# Reading a nanobody interface, one variant at a time

The target is the AlpA family transcriptional regulator from Pelomonas saccharophila, and the binder is a nanobody. Residues are numbered sequentially along each chain shown.

Target sequence: METLLSAQEVAALLKVSLRKFEQMVKDGKAPPHIRLGRLRRWPVEEVNEWMDERLREGAGAPHVGEEEN

Starting nanobody: QVQLVESGGGLVQAGGSLRLSCAASRRTIIFYNMAWFRQAPGKEREFVAKIDSDDGSTTYGDSVKGRFTISRDNAEYLVYLQMDSLKPEDTAVYYCAAGLNIRPLDREPNVLYWGQGTQVTVSS

Modelled complex:
């Protein structure tokens, strides 16, 4: 069973303010979410995948994605 | 999927020391609060120690305070439990746990990821 996180929970996990996280979502630079009615929910494994990709890029991992900028 | 694997358990005489390690399958573990729990035969699993992912602050259960130290090495993606002055009462299966930094991890329902456990046996 996969845990679904709120925006507040994801922002906390990423160590950013909720306001910053909402801007990241608006800019298309946040982990993917699903909608359950009017609620937005982030599957925790998708958040982990997103974070892992960013850590890999920041740590100088092999080039497997686009550069940040 | 984050997997947690404990190691370092074993048999030790009372008064001795052991260091447990918890390795995570993903580097993202550095974002999570980490904790240790233990379960002695016939007893409920109990909180042992936790370490905050934001400021590194630590909290300990009353029965281990002053004897156990939780720490983490984010460069190696490891969490440790240093256990000193071991007593027979510390005999248990020790579990590594991870959870969100917004929820108190000294409570089992807030744990997102559990390890499979490692046995520590302290002989008198």
């Amino acid at each position: 069973m996969e845990t679904l996180l709120s925006a507040q929970e994801v922002a906390a996990l990423l160590k950013v303010s909720l306001r910053k996280f909402e801007q990241m979502v608006k800019d298309g630079k946040a982990p993917p979410h699903i909608r359950l009615g009017r609620l937005r929910r982030w599957p925790v494994e998708e958040v982990n995948e997103w974070m892992d990709e960013r850590l890999r890029e920041g740590a100088g991992a092999p080039h497997v994605g686009e550069e940040e900028n | 999927q984050v997997q947690l694997v404990e190691s370092g358990g074993g048999l030790v005489q009372a008064g001795g020391s052991l260091r447990l390690s918890c390795a995570a399958s993903r580097r993202t573990i550095i974002f999570y609060n980490m904790a240790w729990f233990r379960q002695a035969p016939g007893k409920e699993r109990e909180f042992v120690a936790k370490i905050d992912s934001d400021d590194g602050s630590t909290t300990y259960g009353d029965s281990v305070k002053g004897r156990f130290t939780i720490s983490r090495d984010n460069a190696e993606y490891l969490v440790y439990l240093q256990m000193d002055s071991l007593k027979p009462e510390d005999t248990a299966v020790y579990y590594c746990a991870a959870g969100l930094n917004i929820r108190p991890l000294d409570r089992e329902p807030n744990v997102l990821y559990w390890g499979q456990g490692t046995q520590v046996t302290v002989s008198s």

Structures and outcomes alike are computed, not measured: each change in binding reflects how a structure prediction model rates that variant's interface.

## Isoleucine 30 to serine, serine 53 to alanine, asparagine 101 to threonine

Problem: What happens when three replacements, one in each CDR, make these side chains smaller or change their polarity?

Solution: Together they are predicted to be harmful. In the starting design, Ile30 packs against the target's Leu55, Ser53 hydrogen-bonds to Lys15, and Asn101 packs on Ala12 and hydrogen-bonds to its backbone. The model can't place the new side chains reliably. Alanine cannot make serine's side-chain hydrogen bond, which may contribute, but the three effects can't be separated. The starting design remains the best design so far.

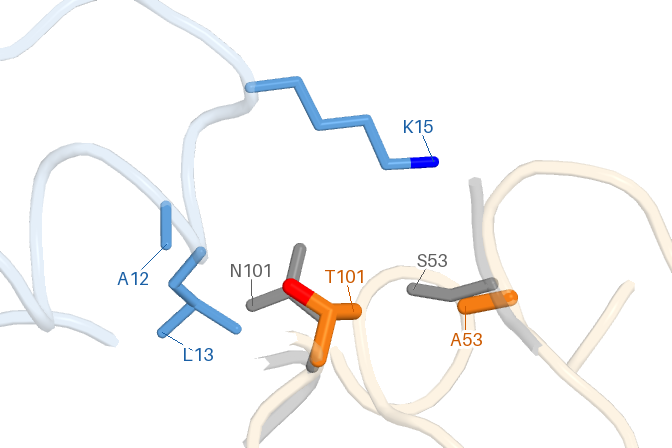
Serine 53 to alanine and asparagine 101 to threonine near the target's Ala12, Leu13 and Lys15, with old side chains gray, new ones orange and target residues blue. Each close-up shows one of several predicted models, with close polar atoms joined by dashes; the discussion ignores those that don't recur across predictions.

## Aspartate 54 to tryptophan

Problem: Can a large aromatic ring stand in for a small acid in CDR2?

Solution: This replacement is predicted to be harmful. Asp54 forms a salt bridge with the target's Lys15, while Trp54 only packs against that lysine. The likely reason is that an uncharged ring gives up the charge pairing. The starting design stays in place.

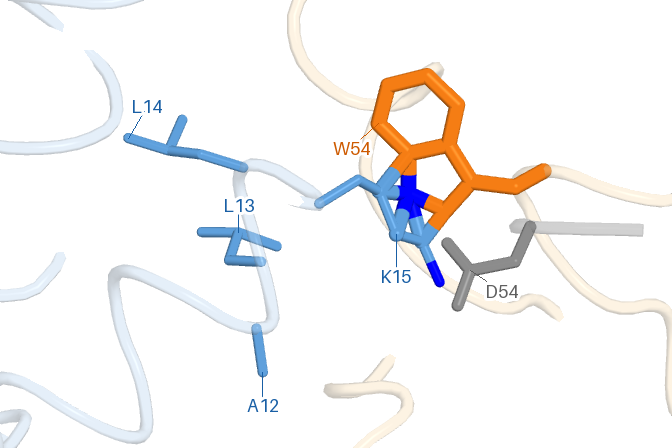
Aspartate 54 to tryptophan, beside the target's Lys15, with Ala12, Leu13 and Leu14 nearby.

## Aspartate 54 to asparagine

Problem: What if the same position loses its charge but keeps its size and polarity?

Solution: The change is predicted to be harmless, leaving binding about where it was. Asn54 replaces the salt bridge to Lys15 with a hydrogen bond, and Ser53 gains a hydrogen bond to the same lysine through its backbone. Arg27 and Ile30 lose some packing on Arg56 and Leu55. A polar side chain of similar size probably suits Lys15 nearly as well as an acid. With no gain, the variant is not carried forward.

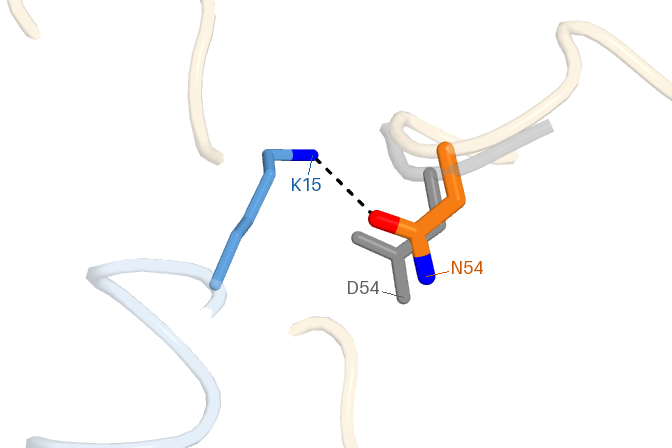
Aspartate 54 to asparagine, facing the target's Lys15.

## Serine 53 to glycine, arginine 103 to lysine, tyrosine 113 to aspartate

Problem: How does the interface take one replacement in CDR2 and two in CDR3?

Solution: The trio is predicted to be severely harmful. Before the change, Ser53 hydrogen-bonds to Lys15, Arg103 forms a salt bridge with Glu9, and Tyr113 hydrogen-bonds to Glu45 and Asn48. None of the new side chains has a dependable modelled position. An aspartate at 113 would bring negative charge towards the target's Glu45, a plausible source of trouble, though the variant cannot assign blame. The starting design is kept.

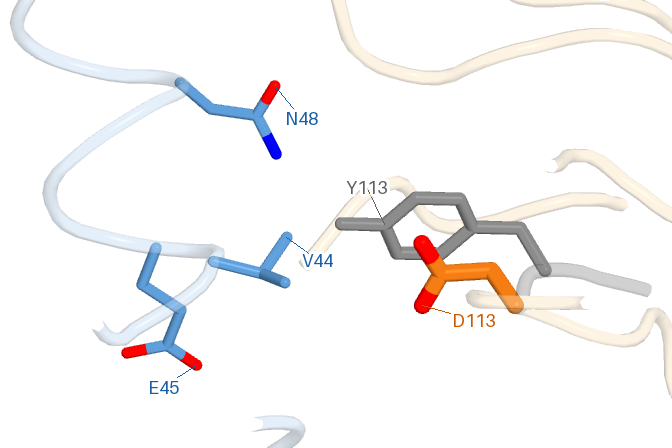
Tyrosine 113 to aspartate, near the target's Val44, Glu45 and Asn48.

## Aspartate 54 to asparagine, asparagine 101 to valine, tyrosine 113 to serine

Problem: Does asparagine 54 fit alongside two CDR3 replacements?

Solution: This combination is predicted to be severely harmful. It puts at risk Asn101's contacts with Ala12 and Tyr113's hydrogen bonds to Glu45 and Asn48, and the model settles on no clear replacement for them. Because asparagine 54 is harmless alone, the damage more likely involves the CDR3 changes, perhaps because valine cannot make asparagine's side-chain hydrogen bond. The best design so far does not change.

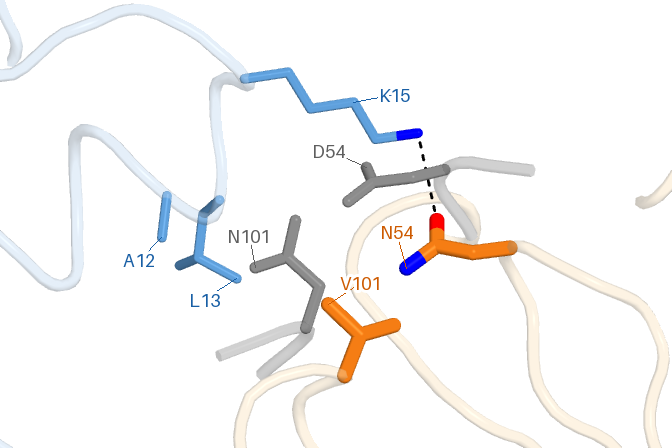
Aspartate 54 to asparagine and asparagine 101 to valine, near the target's Ala12, Leu13 and Lys15.

## Phenylalanine 31 to leucine

Problem: Is leucine a fair substitute for a CDR1 phenylalanine?

Solution: It is predicted to be harmful. Phe31 packs against the target's Leu13, Met51 and Leu55, a greasy cluster. Leucine is also hydrophobic but smaller, so it may fill the space less well. Its position is uncertain in the model, so that remains a guess. Phenylalanine stays.

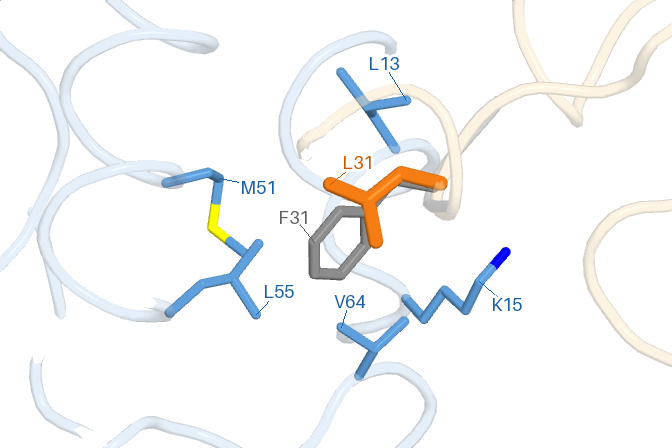
Phenylalanine 31 to leucine, among the target's Leu13, Met51 and Leu55.

## Tyrosine 32 to glutamate, serine 53 to aspartate, tyrosine 113 to aspartate

Problem: What do three added negative charges do?

Solution: Binding is predicted to suffer severely. The original Tyr32 packs on Leu13 and hydrogen-bonds to Asn48, Ser53 hydrogen-bonds to Lys15, and Tyr113 hydrogen-bonds to Glu45 and Asn48. The new acids have no trustworthy placement. Repulsion between Asp113 and Glu45 could play a part, but these replacements were made together and can't be judged singly. The variant is set aside.

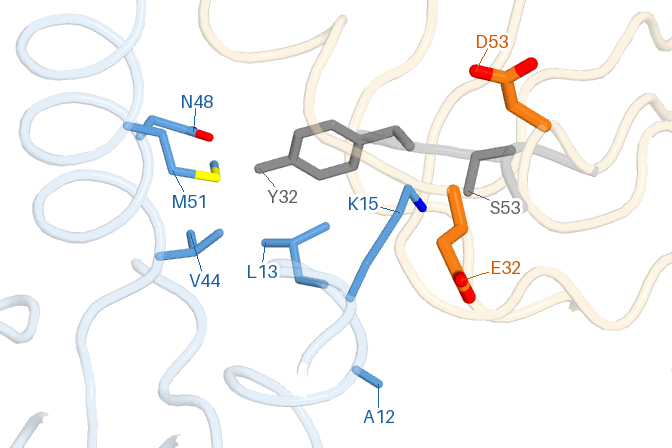
Tyrosine 32 to glutamate and serine 53 to aspartate, laid onto the earlier design's pose near the target's Leu13, Lys15 and Asn48.

## Tyrosine 113 to isoleucine

Problem: Can a purely aliphatic side chain replace tyrosine near the end of CDR3?

Solution: Made alone, this replacement is predicted to be harmful. Tyr113's hydrogen bonds to Glu45 and Asn48 disappear, and Ile113 finds no lasting contact with the target. Elsewhere, Thr28 gains a hydrogen bond to Asn48 and Phe31 shifts from Leu13 towards Lys15. Isoleucine's inability to hydrogen-bond through its side chain is a likely part of the cost. The starting design is retained.

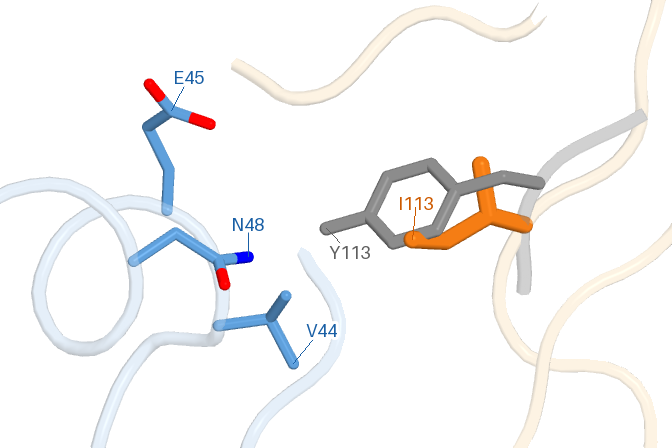
Tyrosine 113 to isoleucine, near the target's Val44, Glu45 and Asn48.

## Isoleucine 30 to tyrosine, phenylalanine 31 to tyrosine, isoleucine 102 to proline

Problem: What follows from two tyrosines in CDR1 and a proline in CDR3?

Solution: The set is predicted to be severely harmful. Ile30 and Phe31 originally pack on hydrophobic target residues, including Leu55, while Ile102 packs on Glu9 and Ala12. The new side chains are not modelled with confidence. Tyrosine's hydroxyl adds polarity where the partners are greasy, which may count against it, but proline 102 could matter just as much. Nothing is carried forward.

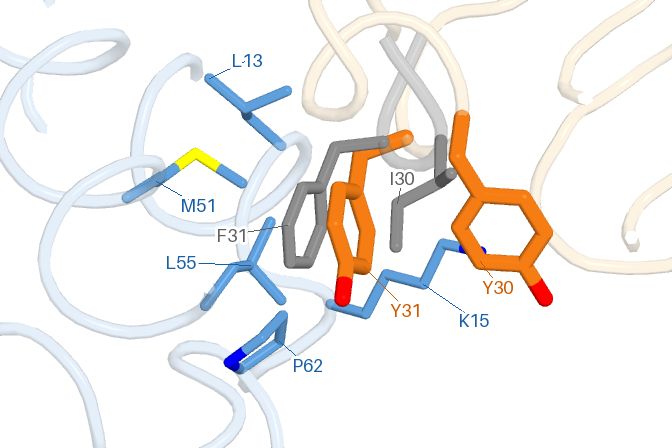
Isoleucine 30 to tyrosine and phenylalanine 31 to tyrosine, near the target's Leu13, Met51 and Leu55.

## Phenylalanine 31 to methionine

Problem: How does a long, flexible, unbranched side chain do at position 31?

Solution: It is predicted to be helpful. Met31 keeps the packing on Leu13 and Met51 but gives up Leu55, while Thr28 gains a hydrogen bond to Asn48. Methionine's flexibility may let it settle well against this hydrophobic patch, although the contacts alone don't fully explain the gain. This variant becomes the best design so far, and methionine 31 is carried forward.

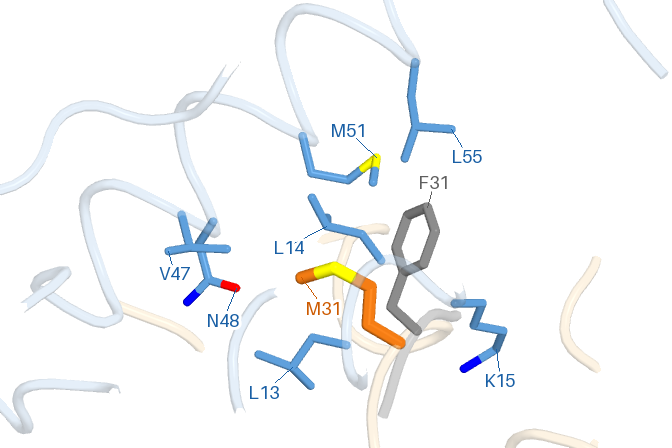
Phenylalanine 31 to methionine, near the target's Leu13, Met51 and Leu55.

## Threonine 28 to asparagine, aspartate 54 to tyrosine, arginine 103 to asparagine

Problem: Can the new best design absorb one replacement in each CDR?

Solution: The combination is predicted to be harmful. Asn28 keeps its packing and gains hydrogen bonds to Asp52, but Tyr54 only packs on Lys15, and Asn103 loses touch with the target. Arg27's salt bridge with Asp52 and Asn101's hydrogen bond to the Ala12 backbone also go. Losing charge pairs probably outweighs what residue 28 gains. The methionine 31 design remains the one to beat.

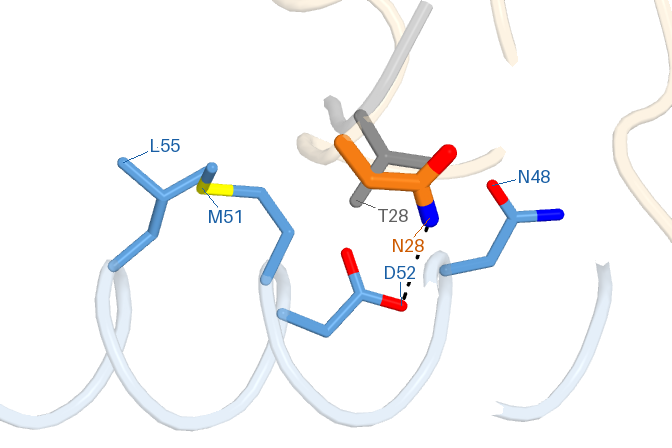
Threonine 28 to asparagine, near the target's Asn48, Met51 and Asp52.

## Arginine 27 to leucine, tyrosine 32 to histidine

Problem: How much does CDR1 depend on this arginine and tyrosine?

Solution: Replacing both is predicted to be severely harmful. Arg27 forms a salt bridge with Asp52 and packs on Leu55 and Arg56; Tyr32 packs on Leu13 and hydrogen-bonds to Asn48. Neither new side chain has a firm modelled position. Leucine cannot pair with Asp52's charge, a probable loss, but histidine's share is unknown. The best design so far is unchanged.

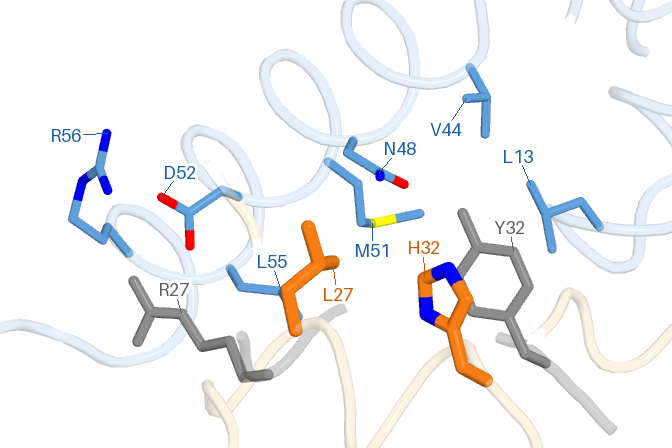
Arginine 27 to leucine and tyrosine 32 to histidine, near the target's Leu13, Asn48 and Asp52.

## Asparagine 101 to proline

Problem: Can CDR3 accept a rigid proline at position 101?

Solution: The replacement is predicted to be harmless, with no clear change. Asn101 hydrogen-bonds to the backbone of Ala12 and Leu13 and packs on both. Pro101 loses the hydrogen bonds but keeps the packing, and Ile102 stops packing on Ala12. Proline's nonpolar surface presumably suits these two neighbors well enough. The variant is not adopted.

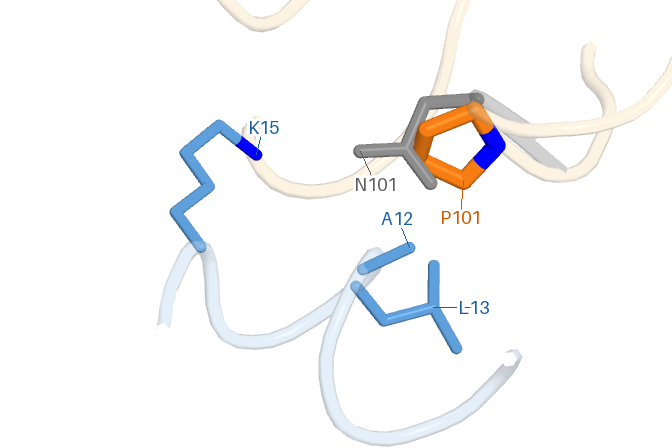
Asparagine 101 to proline, against the target's Ala12 and Leu13.

## Aspartate 54 to asparagine, asparagine 101 to proline, arginine 103 to lysine

Problem: What happens when asparagine 54 and proline 101 are joined by lysine 103?

Solution: Together they are predicted to be helpful. Asn54 packs on Lys15, Pro101 packs on Ala12 and Leu13, and Lys103 preserves the salt bridge with Glu9. Keeping a positive charge opposite Glu9 is a sensible reason for lysine to be accepted. The first two replacements are each neutral alone, and lysine 103 has no solo test, so the gain belongs to the set. All three are carried forward.

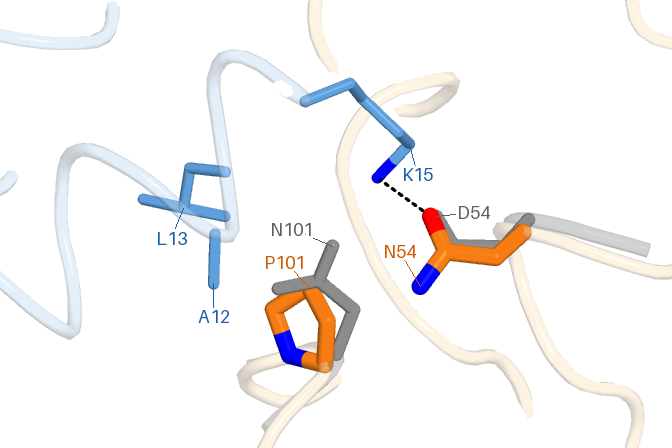
Aspartate 54 to asparagine and asparagine 101 to proline, near the target's Ala12, Leu13 and Lys15.

## Threonine 28 to methionine, tyrosine 113 to phenylalanine

Problem: Can these two positions trade hydroxyl groups for hydrophobic character?

Solution: The pair is predicted to be helpful. Phe113 gives up hydrogen bonds to Glu45 and Asn48 and packs on Val44 instead, whereas Met28 makes no lasting contact. Arg26 loses its salt bridges with Glu49 and Asp52 but packs on Leu55, and Arg27 gains packing on Asn48 and Met51. An aromatic ring beside a hydrophobic valine is a reasonable match, though methionine 28's contribution is unresolved. Both replacements join the best design so far.

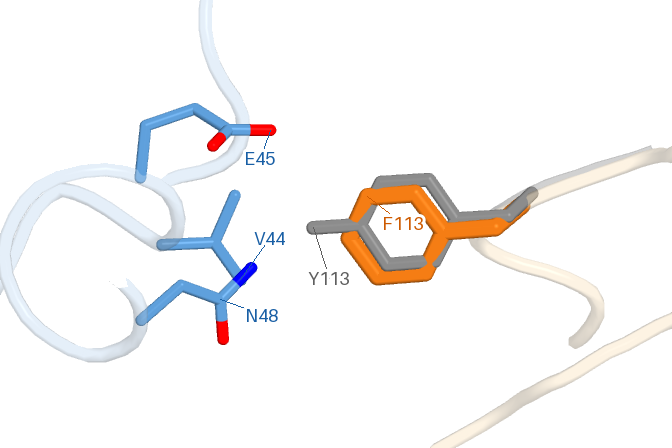
Tyrosine 113 to phenylalanine, near the target's Val44, Glu45 and Asn48.

## Arginine 26 to histidine, isoleucine 102 to leucine, leucine 112 to valine

Problem: Do three fairly conservative replacements preserve the interface?

Solution: They are predicted to be severely harmful together. His26 moves from Leu55 to Asp52, and Val112 loses leucine's packing on Thr3, perhaps because it is shorter. Leu102 still packs on Gln8 and Glu9 and adds Ala12. Arg27 also drops its packing on Asn48, Met51 and Asp52. These shifts don't clearly account for so large a loss, and the previous best is kept.

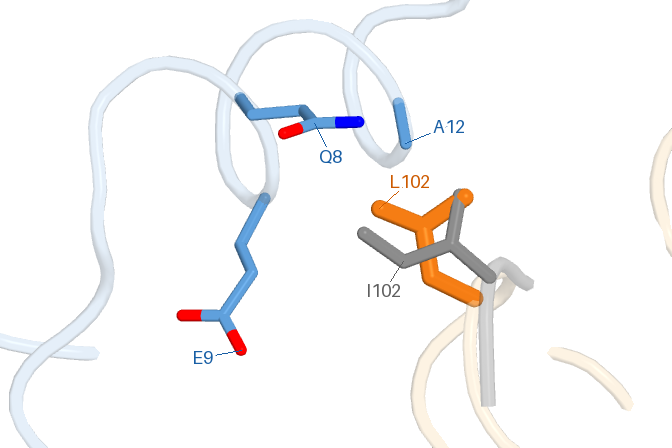
Isoleucine 102 to leucine, near the target's Gln8, Glu9 and Ala12.

## Asparagine 33 to aspartate, proline 104 to serine

Problem: Do changes at two positions without lasting target contacts matter?

Solution: They are predicted to be harmless. Neither residue touches the target steadily before or after the change, which fits the flat result. The best design so far stays as it is.

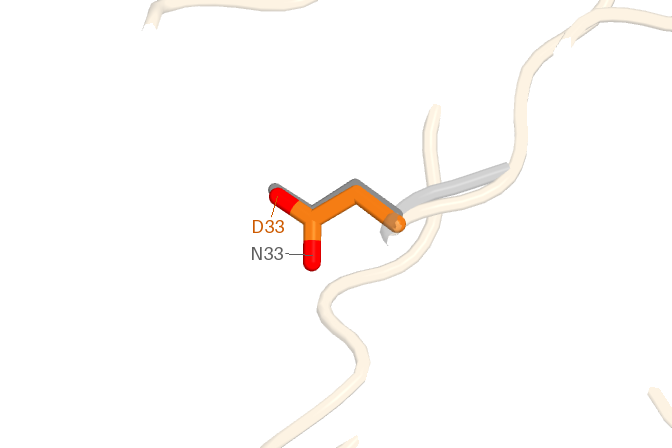
Asparagine 33 to aspartate, with no target residue close enough to be drawn.

## Serine 53 to leucine, asparagine 54 to phenylalanine

Problem: Will Lys15 accept two hydrophobic neighbors in CDR2?

Solution: The pair is predicted to be severely harmful. Ser53 and Asn54 both hydrogen-bond to Lys15, and the model offers no reliable pose for their replacements. Leucine and phenylalanine cannot hydrogen-bond through their side chains, a likely handicap beside a charged lysine. The polar pair remains.

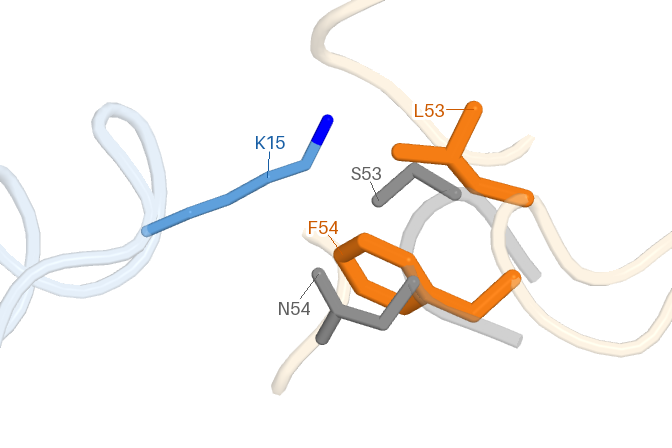
Serine 53 to leucine and asparagine 54 to phenylalanine, near the target's Lys15.

## Asparagine 33 to aspartate

Problem: What does aspartate 33 do without serine 104?

Solution: By itself it is predicted to be harmless. Position 33 has no steady target contact with either side chain, so a neutral result is unsurprising. Asparagine stays.

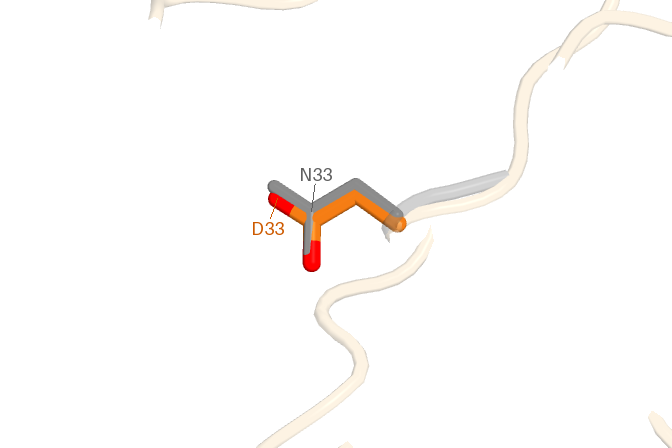
Asparagine 33 to aspartate alone, with no target residue close enough to be drawn.

## The best design overall

The best design is the one carrying methionine 28, methionine 31, asparagine 54, proline 101, lysine 103 and phenylalanine 113. Its binding is predicted to be far better than the starting nanobody's.

Final nanobody: QVQLVESGGGLVQAGGSLRLSCAASRRMIIMYNMAWFRQAPGKEREFVAKIDSNDGSTTYGDSVKGRFTISRDNAEYLVYLQMDSLKPEDTAVYYCAAGLPIKPLDREPNVLFWGQGTQVTVSS

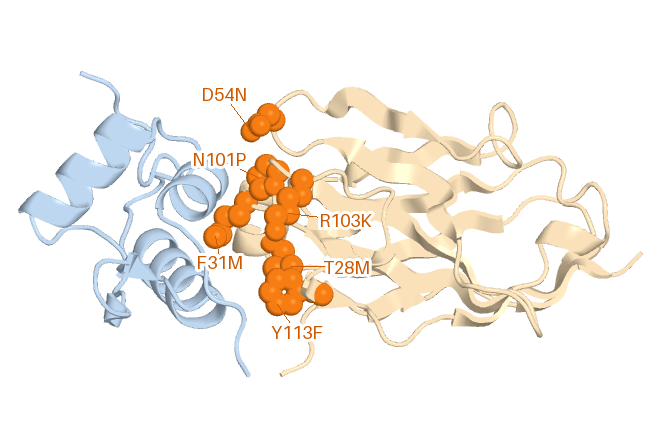
The whole final complex, with the target pale blue, the nanobody pale orange and the changed side chains as orange spheres.

## What this target wants from a binder

The predictions favor a flexible hydrophobic side chain at position 31, against Leu13 and Met51: methionine beats phenylalanine, while leucine falls short. At 113 they favor an aromatic side chain. Isoleucine fails there alone, and phenylalanine succeeds alongside methionine 28.

Near Lys15, small polar side chains look best. Aspartate and asparagine are about equal at 54, while tryptophan is harmful. Serine 53 is worth keeping, although its replacements were only tried in combinations. Position 103 appears to want a positive charge facing Glu9, and proline is tolerated at 101 beside Ala12 and Leu13.

Arg27, Tyr32 and Ile102 also deserve caution: every variant changing them does worse, but always with other replacements. Position 33 offers little leverage. Above all, the predictions favor avoiding bulky hydrophobic groups at Lys15 and acids near Glu45, the latter a tentative lesson from combined changes.